# Side-chain replacements at an antibody interface with a bacterial YCII-related protein

## The starting design and its site

The starting design is an antibody Fv that sits against a bacterial YCII-related domain-containing protein, mainly through its light chain. All structures and binding effects described here are computed, and none has been measured.

Target sequence: MNHYLLTYHLAPDYLERRPVHRAEHLTLAWEAAERGELLLGGAVEDPVDAALLLFAGEGPEAAEAFAKSDPYVKNGLVERWTVRRWNTVVGEIAANPVRP

Starting design: VH: EVQLLESGGGLVQPGGSLRLSCAASGFTFSDYPMSWVRQAPGKGLEWVSSIPAGSGSTYYADSVKGRFTISRDNSKNTLYLQMNSLRAEDTAVYYCARISNSPAVGPGALDVWGQGTTVTVSS VL: QAVLTQPASLSASPGASASLTCTLRSGDDIDHIHIYWYQQKPGSPPQYLLRYLSEDSKQQGSGVPSRFSGSKDASANAGILLISGLQSEDEADYYCMIMSDGRRVFGGGTKLTVL

Predicted starting complex, target first:
């Protein structure tokens, strides 16, 4: 079981346009969470220019499928997205816990 | 009819300043982010700056950052570009462009362009 | 910084098809990015043609004929503008564009000649 970090790079008007699409986005996100795929998701602040979504899986496929179906991506609230493997080593949900 | 009309171009010496204006009509100007794009003679398009519809950050190309300032006055339906410390490489036609927020047209597109105003920076 | 590379020129015959490429020269994946296309005729401002993200997320600009379409070539990390049934009025400069980090990046443009 690996972790994959989906990063959304947000459009400058993300917050302004978000209300139109947010219900559909959150429905997809909570469905992914219920499947055990999405572990954490949220936007950074000061400024709100990125969102981070932590996925669990054997590969990046769930994160990629999520981005491709996401109304935030389809409607340009997200300018671009990336998926990178994240070797998490600290915290209760870390994929590869490492102690001192 | 949706229209953008640039003005304020002209001949200026290196180190000088100019202020470009873009008058908008035929749409609700305050709902749209806006952009400046320039084109040097015989060259391609270069994005210069963008400003959001509401509160938010302005963005600039590295080549103009610190010298140019984008602003807008929604009560006058007007976009501005203040250009300071002008250089020969700033010589171009400057276009005003509207950034689409429409699902039908494609969000983020520069869907309406003005005719441009010419800035010439020469000794 | 993202860089978009387009061939400087392309020629094609009337009635044929032209495939204009726009290659992304960064670590980013073109499949994850909206690509926008613009047409510019001599002495005129650019005109927006279309946006392409995927087959499920694409739009045509207002009044743009359906013979203009977008796609991507993942193996080349490139966006593609396809113009089918070429007409003499399609002779123009064509620019691709992407958005990255709040900025817009244009390709260098391709001059299409219809002969």
């Amino acid at each position: 079981m690996n972790h994959y970090l989906l990063t959304y790079h947000l459009a400058p008007d993300y917050l302004e346009r978000r209300p139109v699409h947010r219900a559909e986005h959150l429905t997809l996100a909570w469905e992914a969470a219920e499947r055990g795929e999405l572990l954490l998701g949220g936007a950074v602040e000061d400024p709100v220019d990125a969102a981070l979504l932590l996925f669990a899986g054997e590969g990046p496929e769930a994160a990629e499928a999520f981005a491709k179906s996401d109304p935030y991506v389809k409607n340009g609230l997200v300018e671009r997205w990336t998926v990178r493997r994240w070797n998490t080593v600290v915290g209760e949900i870390a994929a590869n816990p490492v102690r001192p | 009819e949706v229209q953008l009309l640039e003005s304020g171009g002209g001949l200026v010496q290196p180190g000088g300043s100019l202020r470009l204006s873009c008058a908008a009509s035929g749409f609700t100007f305050s709902d749209y982010p806006m952009s400046w794009v320039r084109q040097a003679p015989g060259k391609g398009l270069e994005w210069v700056s963008s400003i959001p519809a509401g509160s938010g950050s302005t963005y600039y190309a590295d080549s103009v950052k610190g010298r140019f300032t984008i602003s807008r006055d929604n009560s006058k339906n007007t976009l501005y570009l203040q250009m300071n410390s002008l250089r020969a490489e700033d010589t171009a036609v400057y276009y005003c462009a509207r950034i689409s927020n429409s699902p039908a047209v494609g969000p983020g597109a520069l869907d309406v362009w003005g005719q441009g105003t010419t800035v010439t920076v020469s000794s | 910084q993202a860089v978009l590379t387009q061939p400087a020129s392309l020629s094609a015959s009337p009635g044929a098809s032209a495939s204009l490429t726009c290659t992304l020269r960064s670590g980013d994946d073109i499949d994850h990015i909206h690509i926008y296309w613009y047409q510019q005729k001599p002495g005129s401002p650019p005109q927006y043609l279309l946006r392409y993200l995927s087959e499920d997320s694409k739009q045509q600009g207002s009044g743009v004929p359906s013979r203009f379409s977008g796609s991507k070539d993942a193996s080349a990390n490139a966006g593609i503008l396809l113009i089918s049934g070429l007409q003499s009025e399609d002779e123009a400069d064509y620019y691709c564009m992407i958005m990255s980090d709040g900025r817009r990046v244009f390709g260098g443009g391709t001059k299409l000649t219809v002969l």

Numbering is sequential along each chain. Antibody residues are marked heavy or light.

Light CDR-L3 lies along a target strand: light Met99 rests on target Glu79, and the backbones of light Asp101 and Gly102 hydrogen-bond to it. Target Arg80 forms salt bridges with light Asp28 and Asp101, hydrogen-bonds to light Ser100 and lies against light Ile33. Light His32 bonds to the backbone of target Trp81, and light His34 to that of target Val73 and Val78. Light Leu53 meets target Val73, while heavy Tyr59 and Pro107 touch target Pro12 and Asn75, respectively.

## Heavy CDR-H2 and light CDR-L3

The first step, heavy Pro52Ile, has a favorable predicted effect on binding. The proline makes no steady contact with the target, whereas isoleucine settles against target loop residues Pro12 and Asp13. Its branched hydrocarbon probably covers surface that the compact ring cannot reach. The replacement is carried forward.

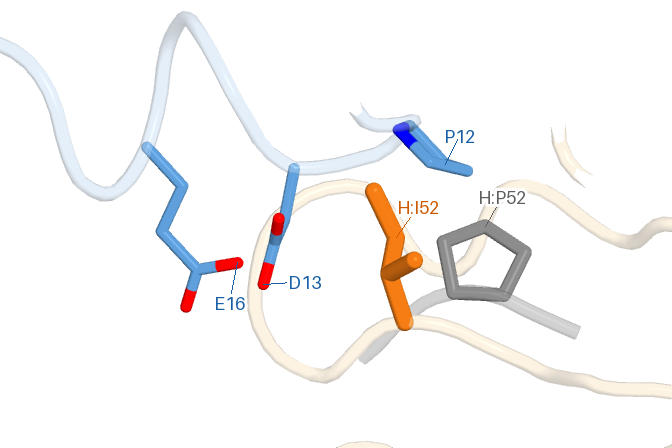
Heavy Pro52Ile is shown near target Pro12, Asp13 and Glu16, with the old side chain in gray, the new one in orange and target residues in blue. Here and below, any dashes link polar atoms that lie close in one sampled model; a bond that most other predictions lack is treated as absent in the text.

For light Ser100Tyr, the computed result is improved binding. The serine, despite its hydrogen bond in the starting model, only grazes target Glu79 and Arg80 in this comparison. Tyrosine lies against Arg80, and an aromatic ring plausibly suits the arginine's long chain and flat charged head. It joins the running best.

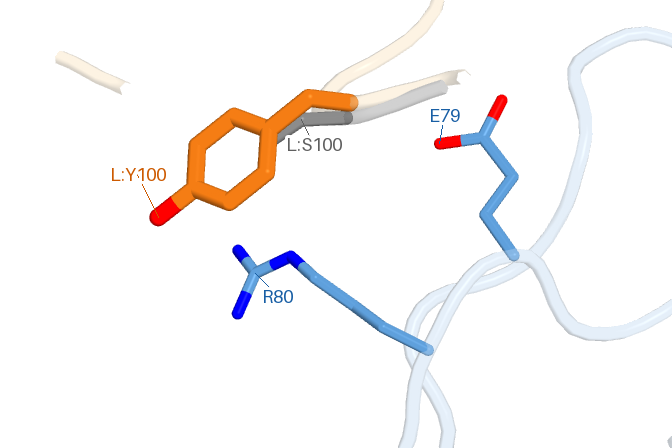
Light Ser100Tyr is shown beside target Glu79 and Arg80.

Following light Tyr100Arg, the modelled complex is less stable. The ring gives way to a positive charge close to target Arg80, making repulsion a likely cause. Light His32 and His34 gain hydrogen bonds, but light Leu53 loses its contact with target Val73 and light Ser57 its bond to target Lys74. Tyrosine stays.

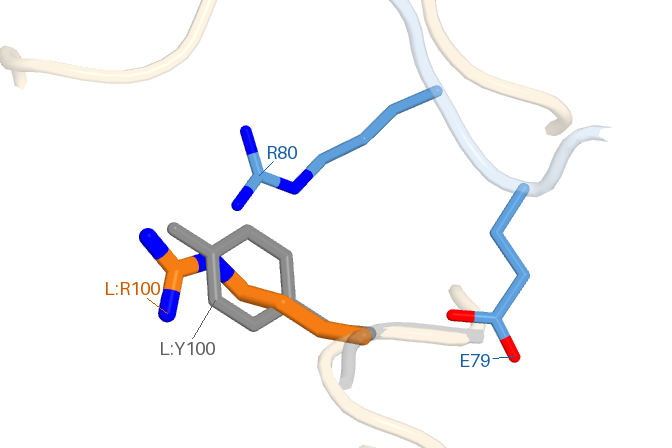
Light Tyr100Arg is shown beside target Glu79 and Arg80.

In silico, light Asp101Gln should lower affinity for the target sharply. The backbone hydrogen bond to target Glu79 survives, but neutral glutamine cannot keep the salt bridge with target Arg80. This suggests that the charge pair is a major contribution, and aspartate is retained.

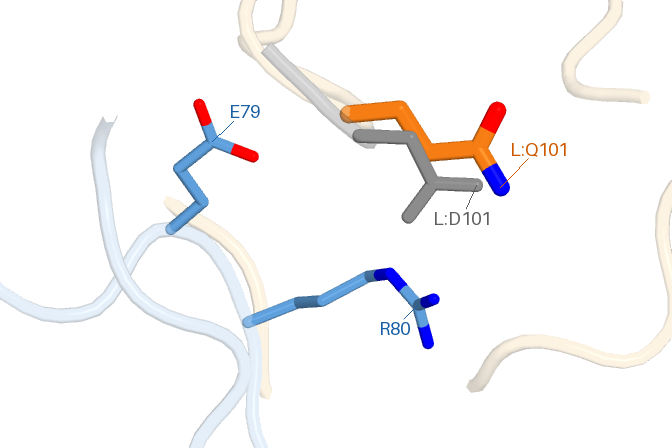
Light Asp101Gln is shown with target Glu79 and Arg80.

## Around the helix bearing target Val73 and Lys74

The predicted affinity of the light Ser57Leu variant is lower than that of the running best. This CDR-L2 serine both touches target Lys74 and hydrogen-bonds to its backbone; leucine, lacking a hydroxyl, only touches it. Light Leu53 also loses target Val73, so the added bulk may shift the loop. Gains elsewhere, including a salt bridge from light Asp31 to target Lys68, do not compensate, and the replacement is dropped.

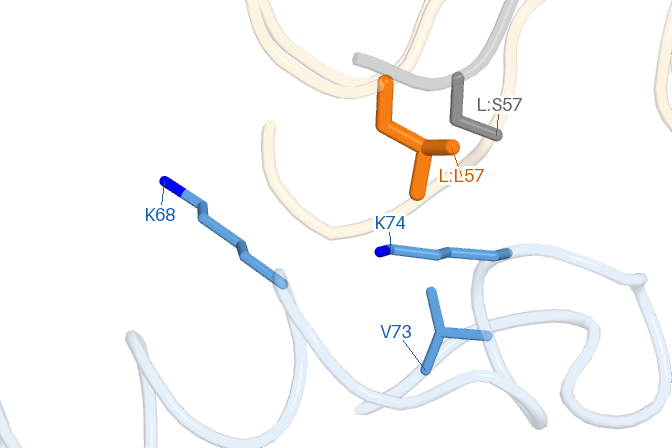
Light Ser57Leu is shown near target Lys68, Val73 and Lys74.

Light His32Leu and light Gly102Leu, made together, have a strongly unfavorable predicted effect. Beforehand, the histidine rests on target Trp81 and bonds to its backbone, while the glycine backbone bonds to target Glu79. The variant cannot be placed reliably on the target, so its contacts are unknown. A lost polar bond or crowding at the glycine site could be responsible, but the step does not separate the replacements, and neither is kept.

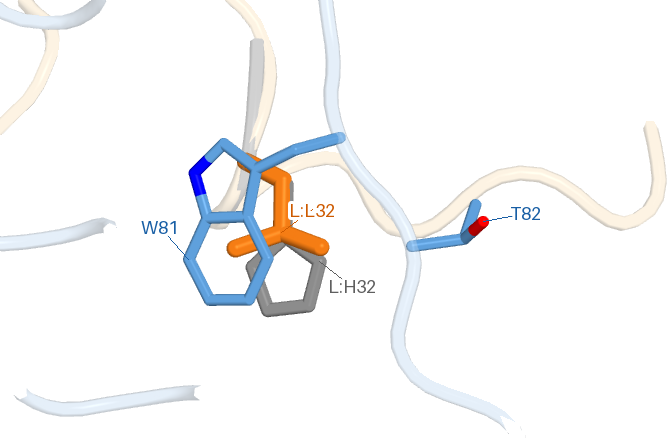
Light His32Leu is shown near target Trp81 and Thr82, with the variant laid onto the earlier design's pose.

Light His34Phe comes out with much poorer computed binding. Phenylalanine lies against target Val73 and Lys74 but has no ring nitrogen to reproduce the histidine's hydrogen bond to the Val73 backbone. Other contacts rearrange: among them, light Arg51 gains a bond to the target Lys74 backbone as light Ser57 loses one. An aromatic ring alone appears insufficient, and histidine remains.

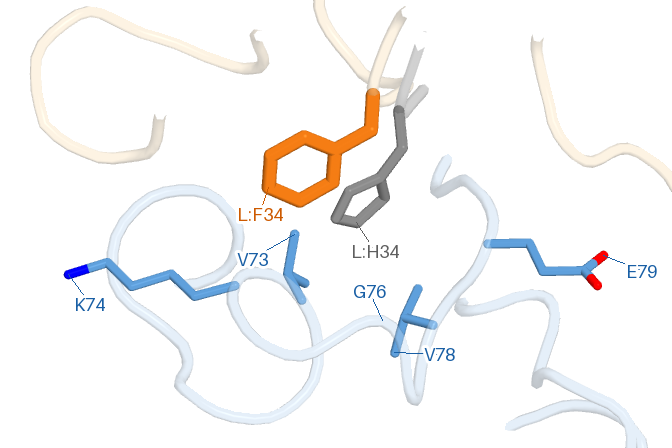
Light His34Phe is shown among target Val73, Lys74, Gly76, Val78 and Glu79.

Following heavy Tyr59Asn and light Ser57Ala together, the complex is predicted to be more stable. Asparagine only brushes target Pro12, on which the tyrosine rests, and alanine stays against target Lys74 without the serine's hydrogen bond. These local losses do not explain the gain. It may come from bonds formed elsewhere, by light His34 to the backbone of target Val78 and by light Arg51 to that of target Lys74. Both replacements enter the running best, though neither can be credited alone.

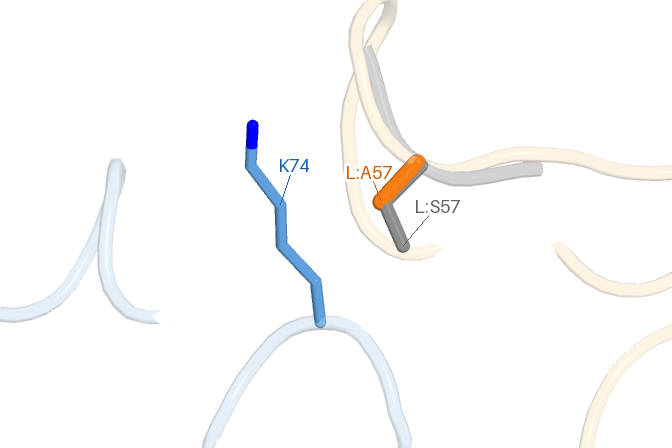
Light Ser57Ala is shown beside target Lys74.

Light His34Ile is expected to lower affinity greatly. In the running best, histidine bonds to the backbone of target Val73 and Val78 and leans on target Glu79, whereas isoleucine only skims this region. Heavy Ser55 also loses its bonds to target Glu16, and heavy Pro107 its contact with target Asn75. As with phenylalanine, the likely deficit is a side chain unable to hydrogen-bond. Histidine is kept.

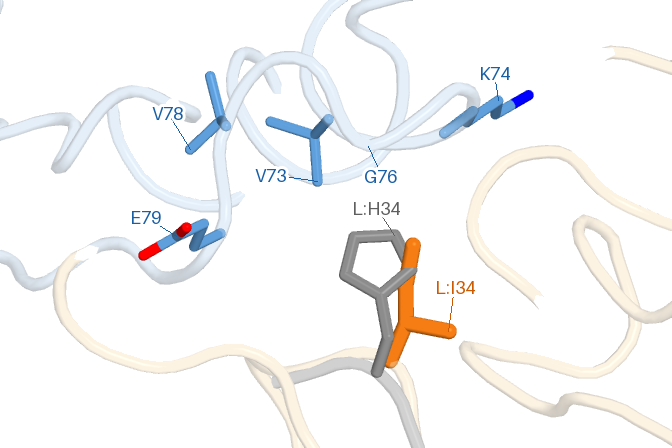
Light His34Ile is shown among target Val73, Lys74, Gly76, Val78 and Glu79.

## The target strand from Glu79 to Trp81

Compared with the running best, the light Ile33Glu variant has far lower predicted affinity. Isoleucine lies against target Arg80, but the glutamate variant yields no dependable bound arrangement, so contacts cannot explain the result. Although an acid might seem a natural partner for arginine, this one already pairs with light Asp28 and Asp101, and the position may need nonpolar bulk instead. Isoleucine stays.

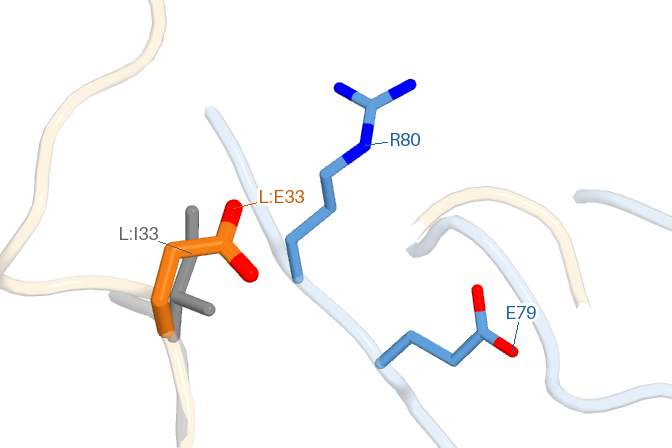
Light Ile33Glu is shown near target Glu79 and Arg80, with the variant laid onto the earlier design's pose.

Light Asp101Gln, now made alongside heavy Asn59 and light Ala57, again has a strongly unfavorable predicted effect. The salt bridge with target Arg80 disappears while the backbone bond to target Glu79 persists, and heavy Ser55 loses a hydrogen bond to target Glu16. The same result in both backgrounds supports a need for the negative charge, and aspartate remains.

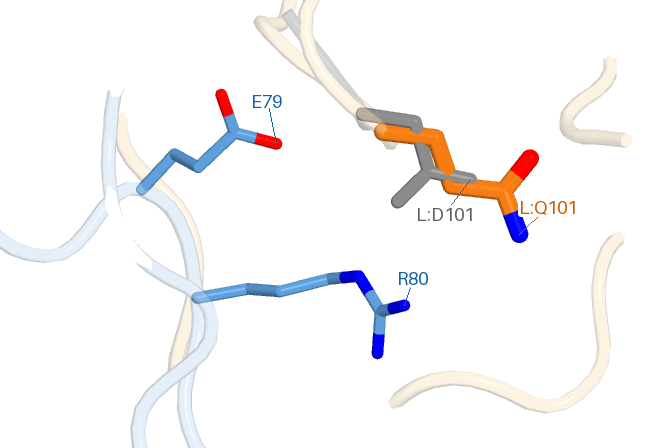
Light Asp101Gln is shown beside target Glu79 and Arg80.

For light Met99Arg, the computed result is essentially unchanged binding. Arginine preserves the methionine's contact with target Glu79, and also touches target Gly76 and bonds to its backbone. No salt bridge with Glu79 appears, and the cost of removing water from a charged group may cancel the added contacts. The running best keeps methionine.

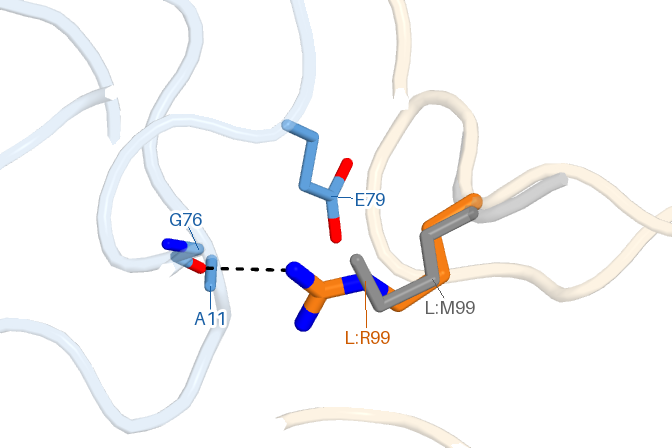
Light Met99Arg is shown near target Ala11, Gly76 and Glu79.

After light His32Gln, the modelled complex is less stable. Both residues rest on target Trp81, but histidine bonds to its backbone through the side chain, whereas glutamine does so through its own backbone. The rigid ring may present a hydrogen-bonding group more effectively than a flexible amide. The replacement is not carried forward.

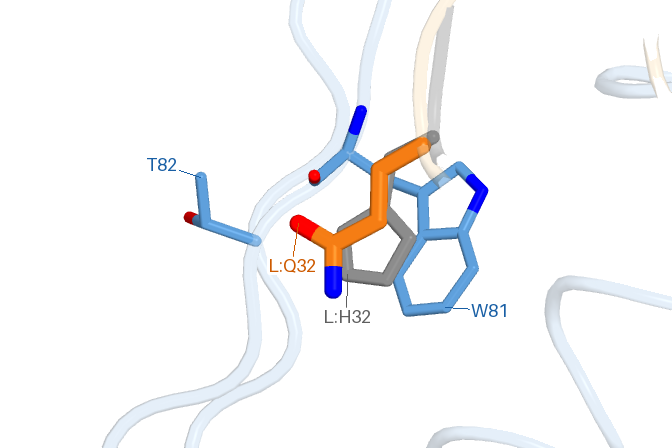
Light His32Gln is shown beside target Trp81 and Thr82.

## Around target Glu16 and Arg80

In silico, heavy Gly54Lys should raise affinity for the target. This CDR-H2 position keeps its backbone hydrogen bond to target Glu16, a helix residue, and now also lays a side chain against it. The added contact probably accounts for the gain; opposite charges may help, although no salt bridge is seen. Lysine joins the running best.

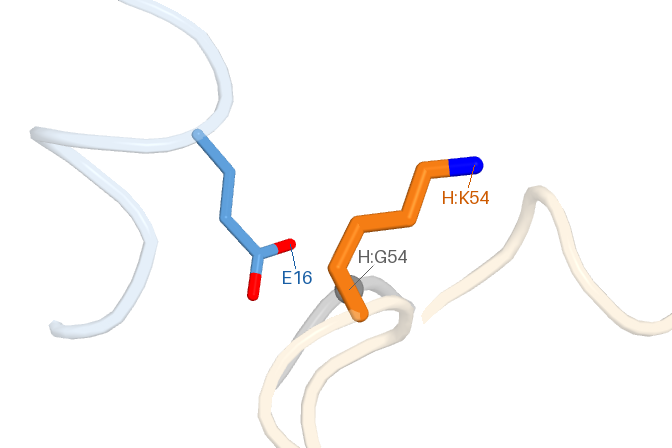
Heavy Gly54Lys is shown beside target Glu16.

The light Ile33Gln variant has lower predicted affinity than the running best. Both side chains lie against target Arg80, so the contacts do not explain the difference. Taken with the glutamate result, it suggests a preference for a branched nonpolar residue, perhaps to support CDR-L1 between its two histidines. Isoleucine is retained.

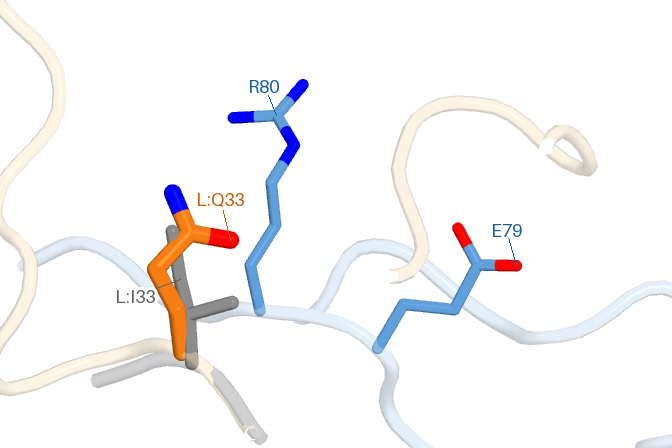
Light Ile33Gln is shown near target Glu79 and Arg80.

Light Tyr100His has an unfavorable computed effect on binding. Histidine keeps the contact with target Arg80 and even adds a hydrogen bond to it, so no lost contact accounts for the result. The broader tyrosine ring may cover the arginine better, which would also fit its advantage over serine and arginine. Tyrosine stays.

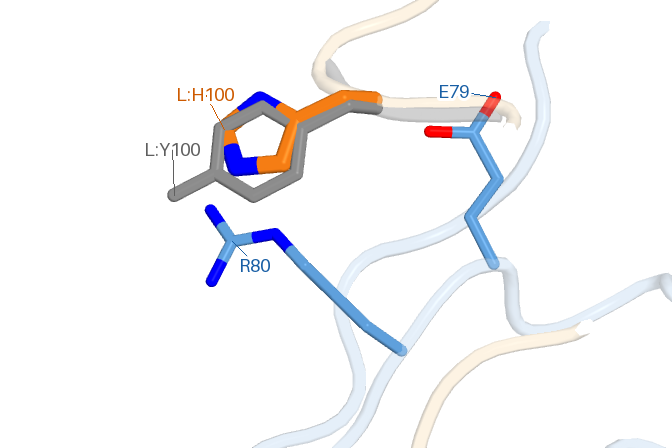
Light Tyr100His is shown beside target Glu79 and Arg80.

## The interface as a whole

The best design overall carries heavy Pro52Ile, Gly54Lys and Tyr59Asn with light Ser57Ala and Ser100Tyr. Its predicted binding is far better than that of the starting design, and its interface is modelled with confidence.

Final design: VH: EVQLLESGGGLVQPGGSLRLSCAASGFTFSDYPMSWVRQAPGKGLEWVSSIIAKSGSTNYADSVKGRFTISRDNSKNTLYLQMNSLRAEDTAVYYCARISNSPAVGPGALDVWGQGTTVTVSS VL: QAVLTQPASLSASPGASASLTCTLRSGDDIDHIHIYWYQQKPGSPPQYLLRYLSEDAKQQGSGVPSRFSGSKDASANAGILLISGLQSEDEADYYCMIMYDGRRVFGGGTKLTVL

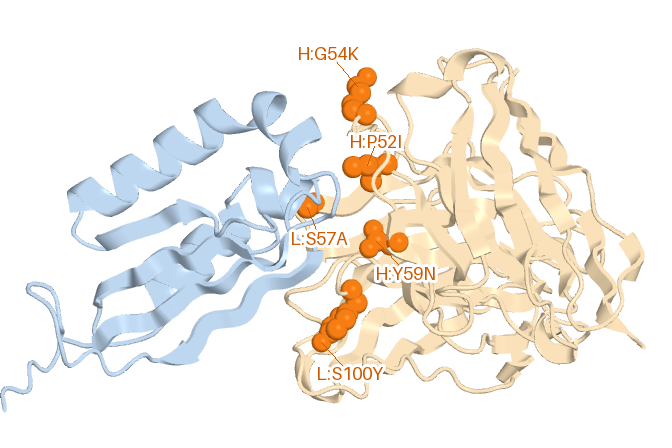
The whole final complex is shown with the target in pale blue, the binder in pale orange and the side chains that differ from the start as orange spheres.

The predictions favor a binder that surrounds target Arg80 with complementary chemistry: an acid at light 101, alongside light Asp28, a branched nonpolar residue at light 33 and a broad aromatic ring at light 100. They also favor histidines at light 32 and 34, whose side chains bond to the target backbone at Trp81 and at Val73 and Val78, respectively. Light 99, against target Glu79, accepts methionine or arginine about equally.

On the heavy chain, the predictions favor side chains that reach the target patch from Pro12 to Glu16, with isoleucine at heavy 52 and lysine at heavy 54. Asparagine at heavy 59 and alanine at light 57 are supported only as a pair.

The largest predicted penalties come from neutralizing light Asp101, making light 34 nonpolar, placing an acid at light 33 or introducing leucines at light 32 and 102 together. The models also weigh against arginine or histidine at light 100, glutamine at light 32 or 33, and the bulk of leucine at light 57.